The target is the KH type-2 domain of the GTPase Era from Caulobacter vibrioides.

Target sequence: VHEELPYAATVETTAFEERKDGSVRIEQTILVEREGQRVIVIGKGGQTLKWIGQASREELCDILDRKVHLFLHVKVKE

Starting nanobody, numbered sequentially rather than by an antibody scheme: QLQLVETGGGLVKPGGSLRLSCVVSGFSISDYDMAWVRQAPGKELEWVSTIDGRDGTTYYEDSVRGRFTISTDNAKNTLYLQMSSLKPEDTAVYYCARIPERIDVDSDENDPWGQGTQVTVSS

Structure prediction before any mutation:
């Protein structure tokens, strides 16, 4: 079961690094409007965010045809 | 082994007060964002308050602002939630949580939450 991001959330890719073995490390930041949204998106033990990220990682693997190592941050907009 | 243990819950009448405690071991609360979240029966998780352990900055959900105070005692590595002017709507299990800065999507490790402590506000 996957949860959708908050209505006003924005996703940015903040790092993209190709490795010699052909895999890619990607860092993405999810920007939310309020602290409460940040905590809820992350979820208990980080589990909600991991589920969202796993779906995104699979999609990226398909698009890039490479193994993807995905890291996620959640921050409140300034 | 990271551990968070919530205590201080109980049954209280509307208008009453409670102080929740979360004793932390395995990491220093002064290095992390720490939060209280709650869940009423049959409802989704609701964020209550966050404190930045590094500089003491606090954040509150609108419905608790002015009634609840989040704080820390770094010497005891303990997070607190002082609750006053309690309402029936505050009835829930309250969890203490460390909020991760960065999530490795492939990691099997989860950031810890406590087991929760029940707060019941009823006449």
């Amino acid at each position: 079961v996957h949860e959708e991001l908050p209505y006003a959330a924005t996703v940015e890719t903040t790092a993209f690094e190709e490795r010699k073995d052909g895999s890619v490390r990607i860092e993405q930041t999810i920007l939310v409007e309020r602290e409460g949204q940040r905590v809820i998106v992350i979820g208990k033990g980080g589990q909600t965010l991991k589920w969202i990220g796993q779906a995104s990682r699979e999609e990226l693997c398909d698009i890039l045809d490479r193994k993807v190592h995905l890291f996620l941050h959640v921050k409140v907009k300034e | 082994q990271l551990q968070l243990v919530e205590t201080g819950g109980g049954l209280v009448k509307p208008g009453g007060s409670l102080r929740l405690s979360c004793v932390v071991s395995g990491f220093s609360i002064s290095d992390y964002d720490m939060a209280w979240v709650r869940q009423a029966p049959g409802k989704e998780l609701e964020w209550v308050s966050t404190i930045d352990g590094r500089d003491g900055t606090t954040y509150y959900e609108d419905s608790v602002r002015g009634r609840f105070t989040i704080s820390t005692d770094n010497a005891k590595n303990t997070l607190y939630l002082q609750m006053s002017s309690l309402k029936p709507e505050d009835t829930a299990v309250y969890y203490c949580a460390r909020i991760p800065e960065r999530i490795d999507v492939d990691s099997d490790e989860n950031d810890p939450w406590g087991q929760g402590t029940q707060v019941t506000v009823s006449s």

Every structure and every effect on binding described here comes from computation, not from experiment.

The first mutant is D108Y, in the binder's CDR3, where the aspartate only grazes target K50. The result is a predicted gain, and this mutant becomes the parent, the design on which further mutations are made. The tyrosine lies against target G46 and K50, while framework residues L45 and Y95 pick up target K44 and a few contacts elsewhere lapse. A broad ring probably covers the glycine backbone and the lysine's hydrocarbon stem better than a short carboxylate can.

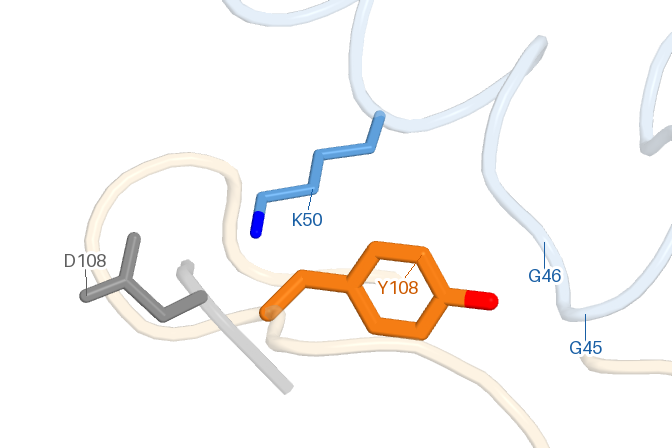
D108Y beside target G45, G46 and K50, with the old binder laid onto the new pose, the old side chain gray, the new one orange and target residues blue. Throughout, dashed lines are the polar contacts of just the one model drawn; the text follows the consensus of the predictions, so the two can differ.

In D33G/I103Y/D106N, both aspartates being replaced form salt bridges: D33 with target R38, and D106 with target R57, alongside a hydrogen bond to target H69. Binder I103 touches target L49 and pairs its backbone with target L72. Predicted affinity falls sharply. Y103 keeps the pairing and N106 finds the backbone of target V68 and L70, but both salt bridges are gone. Lost charge pairing and the bulkier residue at 103 are both plausible causes.

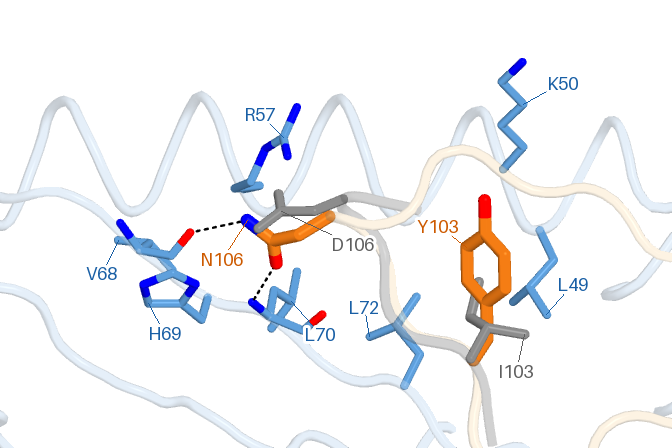
I103Y and D106N with target L49, K50, R57, V68, H69, L70 and L72.

Y108G removes the ring that rests on target G46 and K50. This mutant comes out behind in the prediction. Glycine hardly reaches target K50, and binder L45 and Y95 let go of target K44. The earlier gain therefore seems to come from adding tyrosine, and not merely from removing aspartate.

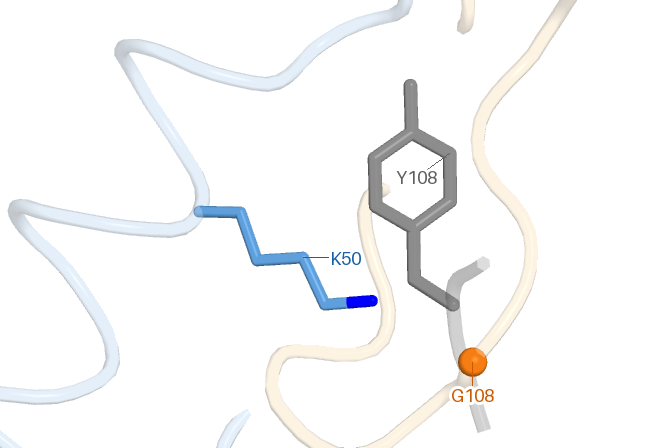
Y108G near target K50, with the old binder superimposed on the new pose.

E101R/I103L/Y108F alters a glutamate at the edge of target L72, H73 and V74, the isoleucine on target L49, and the tyrosine on target G46 and K50. The predicted loss is large. R101 makes a backbone hydrogen bond to target H73, L103 adds target K50, and F108 keeps that lysine but leaves target G46. These modest shifts explain little, although a new positive charge may be unwelcome on a surface with so many lysines and arginines.

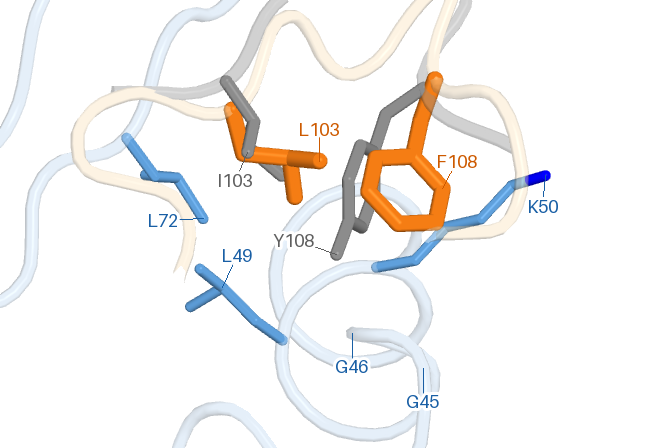
I103L and Y108F among target G45, G46, L49, K50 and L72.

Next comes T50H/D104N/D111N. In the parent, T50 of CDR2 hydrogen-bonds to target E35, D104 leans on target F71, and D111 bonds backbone to backbone with target G45. The combination is predicted to impair binding severely. Both asparagines preserve the old contacts, whereas H50 touches target E35 without the hydrogen bond. The small hydroxyl may be hard to replace, but removing two negative charges could also weaken attraction to this basic site.

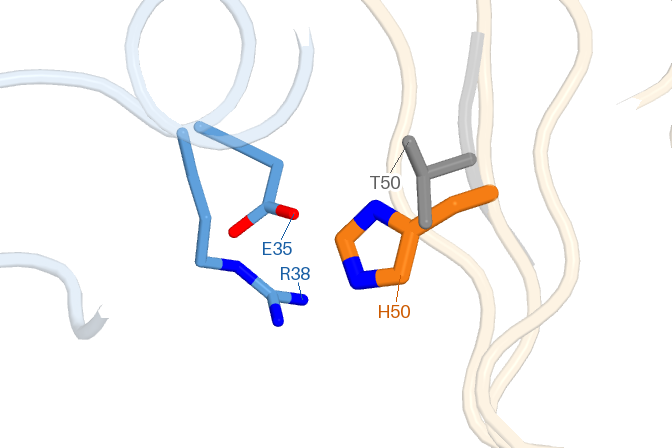
T50H with target E35 and R38.

I99T/D104L/D111I changes the binder residues that meet target I42, F71 and G45, respectively. It comes out far behind the parent in the prediction. The binder can no longer be placed reliably on the target, so there are no new contacts to interpret. Making a hydrophobic contact polar while making two acidic positions hydrophobic may be too disruptive, but no single mutation can be blamed.

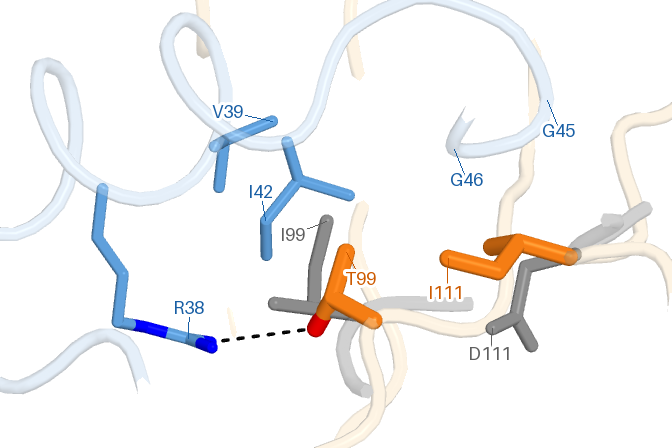
I99T and D111I with target R38, V39, I42, G45 and G46.

P100A replaces a CDR3 proline that sits against target I42. The mutation is expected to hurt binding. Alanine only brushes target I42 and L49, and although binder E101 gains a backbone bond to target V74, binder Y95 loses its hydrogen bond to target K44. Proline probably supplies both a nonpolar surface and a restraint on the shape of the loop.

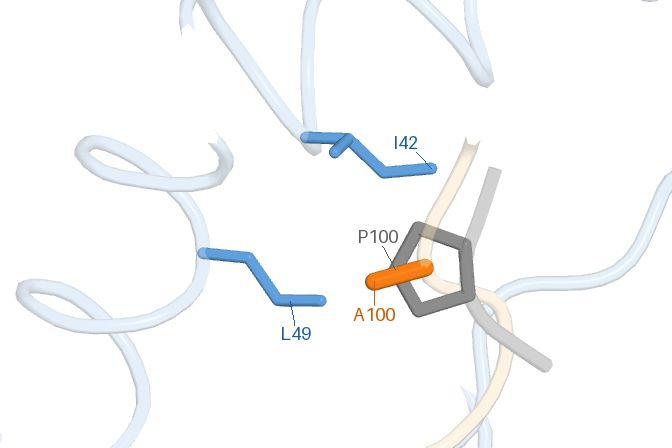
P100A beside target I42 and L49.

S28T/Y108D/E109G involves a CDR1 serine with no lasting target contact, the tyrosine on target G46 and K50, and a glutamate that skims that lysine. Predicted affinity falls. G109 makes a backbone hydrogen bond to target K50, but D108 scarcely touches it, and binder L45 and Y95 again release target K44. The resemblance to Y108G suggests that the missing ring contributes, though its effect is not isolated here.

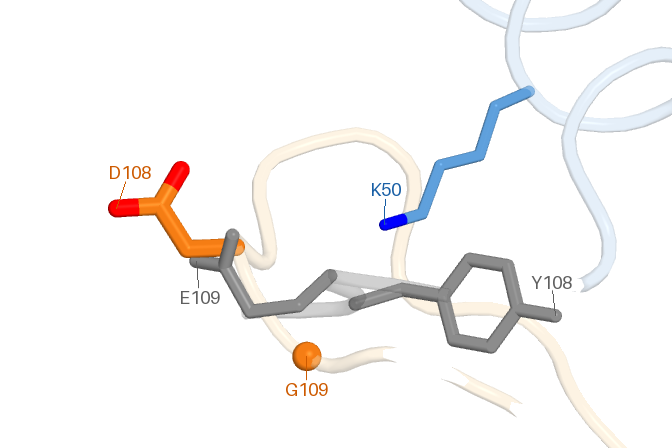
Y108D and E109G near target K50, with the old binder overlaid on the new pose.

D111F puts an aromatic ring on a residue whose backbone hydrogen-bonds to that of target G45. The outcome is a predicted loss. Phenylalanine contacts the glycine, but the hydrogen bond disappears and binder Y108 slips off target K50. The added nonpolar surface apparently does not repay the disturbed backbone fit or the lost charge.

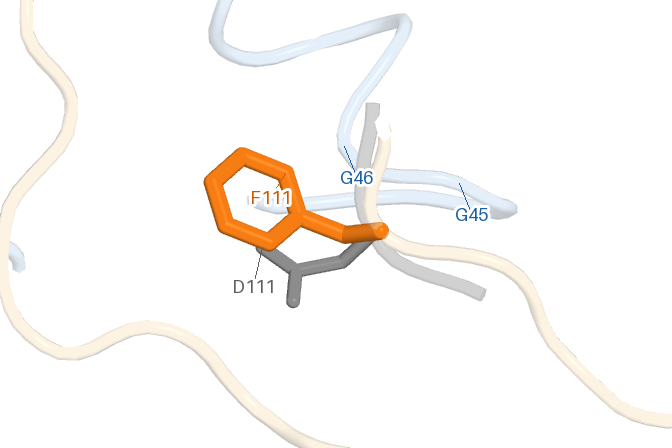
D111F next to target G45 and G46.

E101D/Y108G/E109G shortens the glutamate loosely adjoining target L72 to V74, and strips away the ring on target G46 and K50 along with the glutamate beside it. Predicted affinity falls steeply. D101 remains peripheral, G108 makes a backbone hydrogen bond to target K50, and G109 makes only glancing contacts. Binder L45 and Y95 lose target K44 once more. Beyond the cost of removing tyrosine, consecutive glycines may leave the loop too flexible.

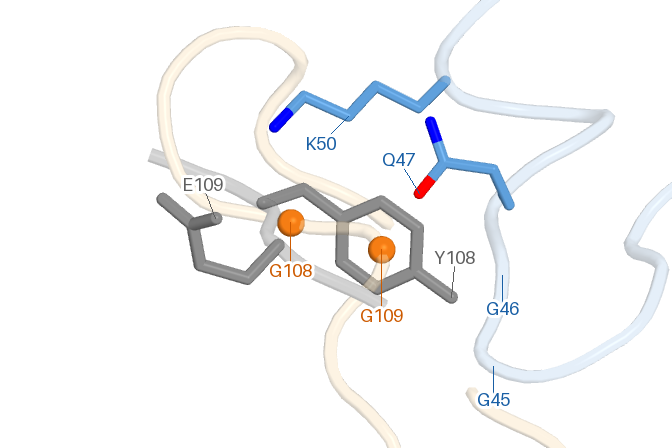
Y108G and E109G with target G45, G46, Q47 and K50.

I99L moves the branch point of a CDR3 side chain that touches target I42. It is predicted to improve binding and joins D108Y in the parent. Leucine reaches target R38 and V39 as well as I42. Its neighbors gain hydrogen bonds too: the P100 backbone to target R38, the E101 backbone to target V74, and R102 to target H73. Branching farther from the backbone probably lets this stretch settle more closely against the target's helix and strand.

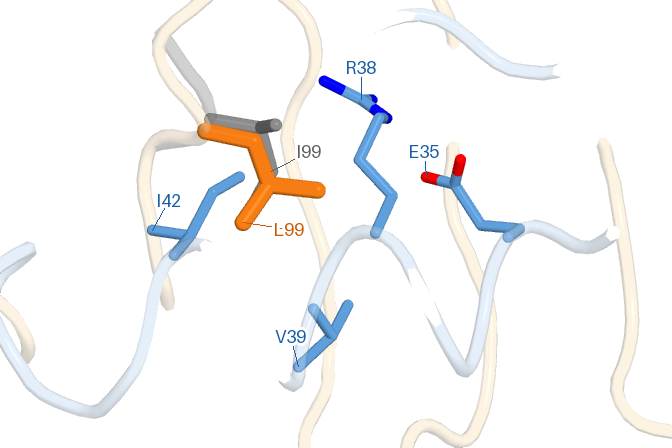
I99L among target E35, R38, V39 and I42.

S28T/D33Y/E101T changes the noncontacting serine, the aspartate salt-bridged to target R38, and the glutamate whose backbone now pairs with target V74. The mutant comes out ahead in the prediction, and all three mutations are carried forward. T28 stays out of contact, Y33 only grazes target R38, and T101 keeps the backbone bond, while binder V37 and L99 lose target V39. The contacts do not explain the gain, but they suggest that this salt bridge is dispensable in this setting.

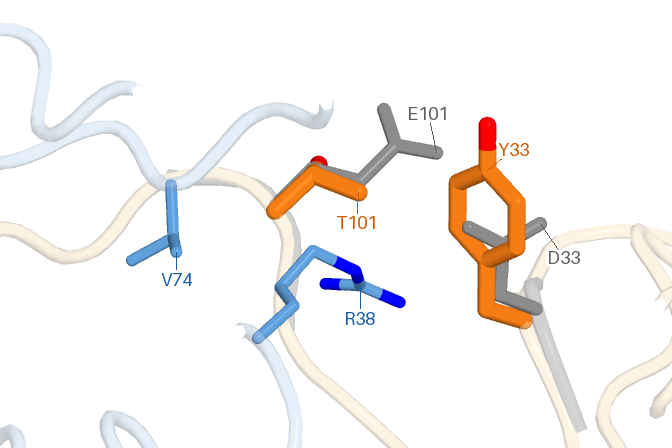
D33Y and E101T with target R38 and V74.

L99Y/I103V/Y108T acts on the leucine against target R38 and I42, the isoleucine against target L49, and the tyrosine against target G46 and K50. A large predicted loss follows. Y99 trades target R38 for V39, V103 keeps its partners and adds target K50, and T108 hardly reaches that lysine. Binder R102 and D106 lose their hydrogen bonds to target H73 and H69. Extra bulk at 99 and reduced bulk at 103 and 108 may together reseat the loop less favorably.

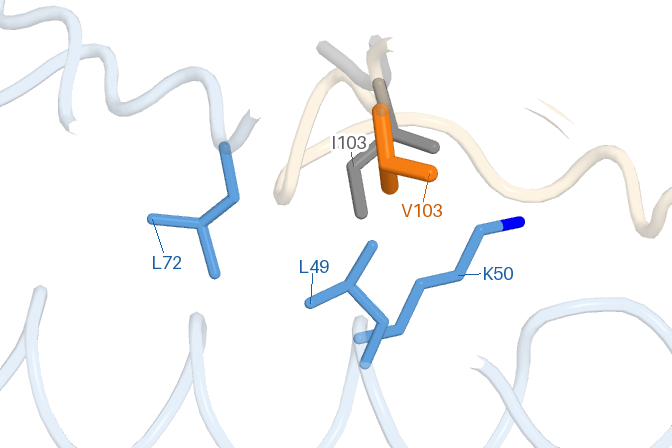
I103V beside target L49, K50 and L72.

I103M changes only the residue that touches target L49 and pairs with the backbone of target L72. It is expected to hurt binding badly. Methionine retains both interactions and adds packing against target K50 and L72, yet binder R102 loses its hydrogen bond to target H73. Touching more residues need not mean fitting better: the compact, beta-branched isoleucine may hold this strand-like segment in a way that flexible methionine cannot.

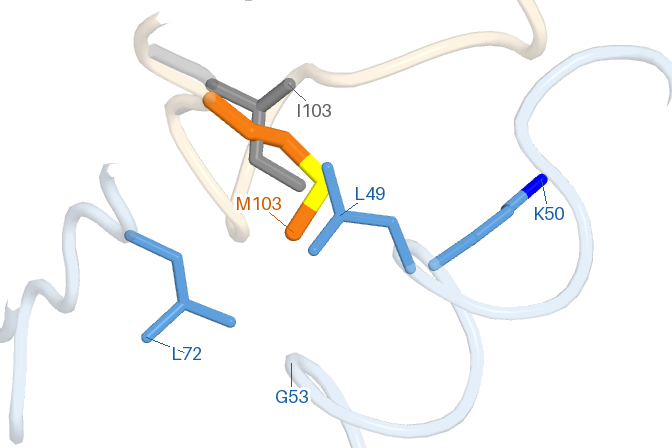
I103M with target L49, K50, G53 and L72.

In L99V/P100A/Y108F, the first two mutations replace residues that both engage target R38 and I42, and the third takes the hydroxyl off the ring on target G46 and K50. The prediction puts this mutant far behind. No dependable binding arrangement emerges, so contacts offer no explanation. Since P100A is unfavorable alone, trimming its neighbor as well plausibly undermines the grip on the target helix.

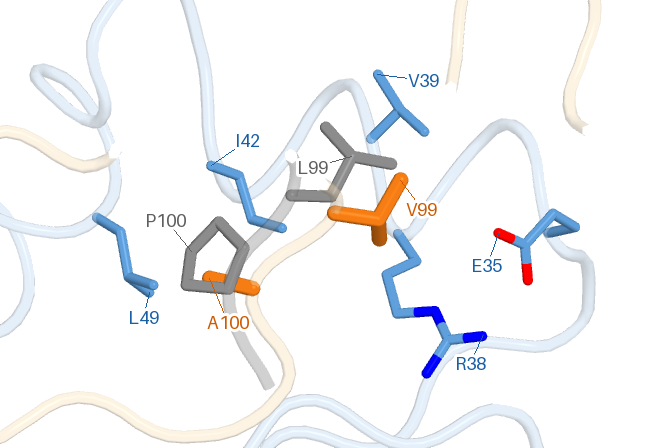
L99V and P100A with target E35, R38, V39, I42 and L49.

T101D returns a negative charge to the position that pairs with the backbone of target V74. Predicted affinity is essentially unchanged, and the parent keeps threonine. Aspartate makes the same backbone bond, while binder Y33 takes over from L99 against target R38. A contact made through the main chain probably accommodates either small polar side chain.

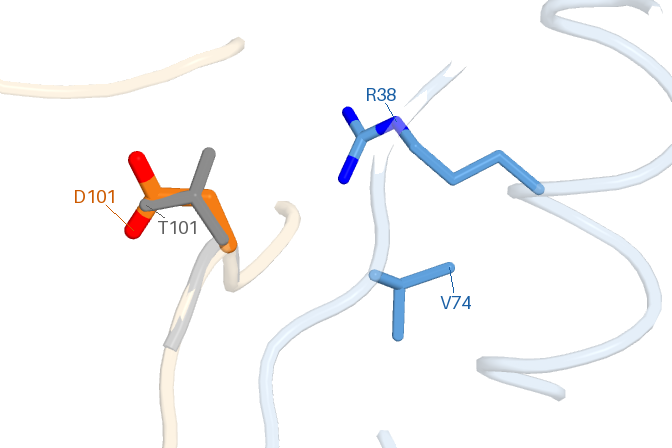
T101D with target R38 and V74.

L99I/D106S/N110L replaces the leucine on target R38 and I42, the aspartate bonded to target R57 and H69, and an asparagine that skims target G45. Together these mutations are predicted to impair binding greatly. I99 shifts to target V39, S106 loses both polar bonds, and L110 meets target G45 and Q47. The hydrogen bonds to target V74 and H73 that arrived with I99L also vanish. Reversing that mutation and breaking the salt bridge probably outweigh any new packing.

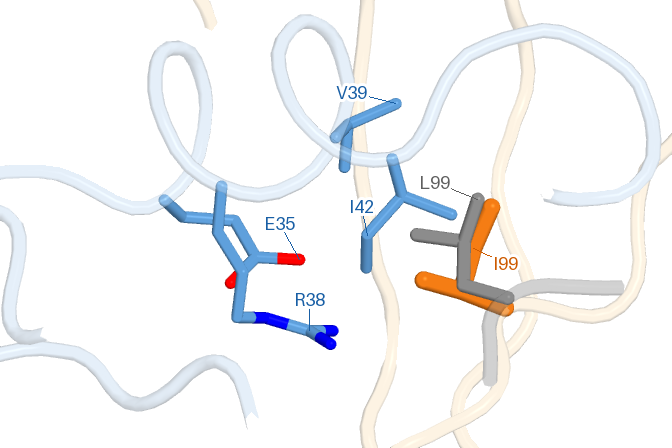
L99I among target E35, R38, V39 and I42.

The best design overall is S28T/D33Y/I99L/E101T/D108Y, which comes out far ahead of the starting nanobody in the prediction and has a confidently modelled interface.

Final sequence: QLQLVETGGGLVKPGGSLRLSCVVSGFTISDYYMAWVRQAPGKELEWVSTIDGRDGTTYYEDSVRGRFTISTDNAKNTLYLQMSSLKPEDTAVYYCARLPTRIDVDSYENDPWGQGTQVTVSS

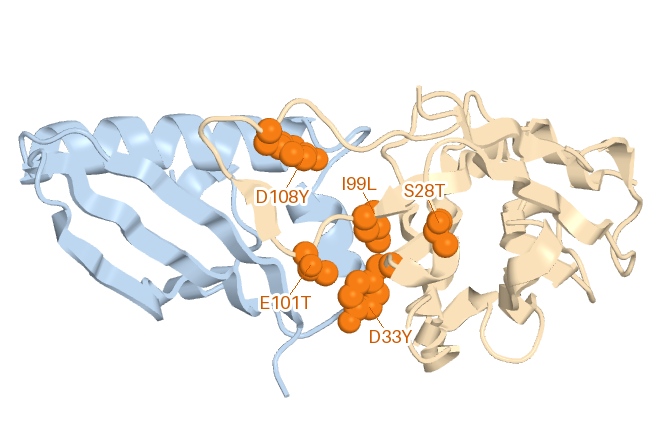
The final complex, with the target pale blue, the binder pale orange and the side chains that differ from the start as orange spheres.

Against this target, the predictions favor a CDR3 that pairs with an exposed strand while covering the neighboring helices. The backbones of binder residues 101, 103 and 105 bond to target V74, L72 and L70. Position 101 accepts threonine or aspartate, whereas 103 does best with isoleucine: every mutant that changes it falls far behind, although only methionine is tested alone. Leucine at 99 and proline at 100 suit target R38 and I42, and tyrosine at 108 suits target G46 and K50. Single mutations support each of those three choices, as well as aspartate at 111 beside target G45.

Around this core, the favored design keeps salt bridges from R102 to target E27 and from D106 to target R57, a hydrogen bond from T50 to target E35, and framework packing by L45, W47 and W113, though their separate contributions are untested. The predictions disfavor glycine or aspartate at 108, alanine at 100, methionine at 103 and phenylalanine at 111, and they caution against combinations that strip the acidic residues from 104, 106 or 111. Side chains that fit while preserving the loop's hydrogen bonds tend to fare better than those that merely touch more of the target.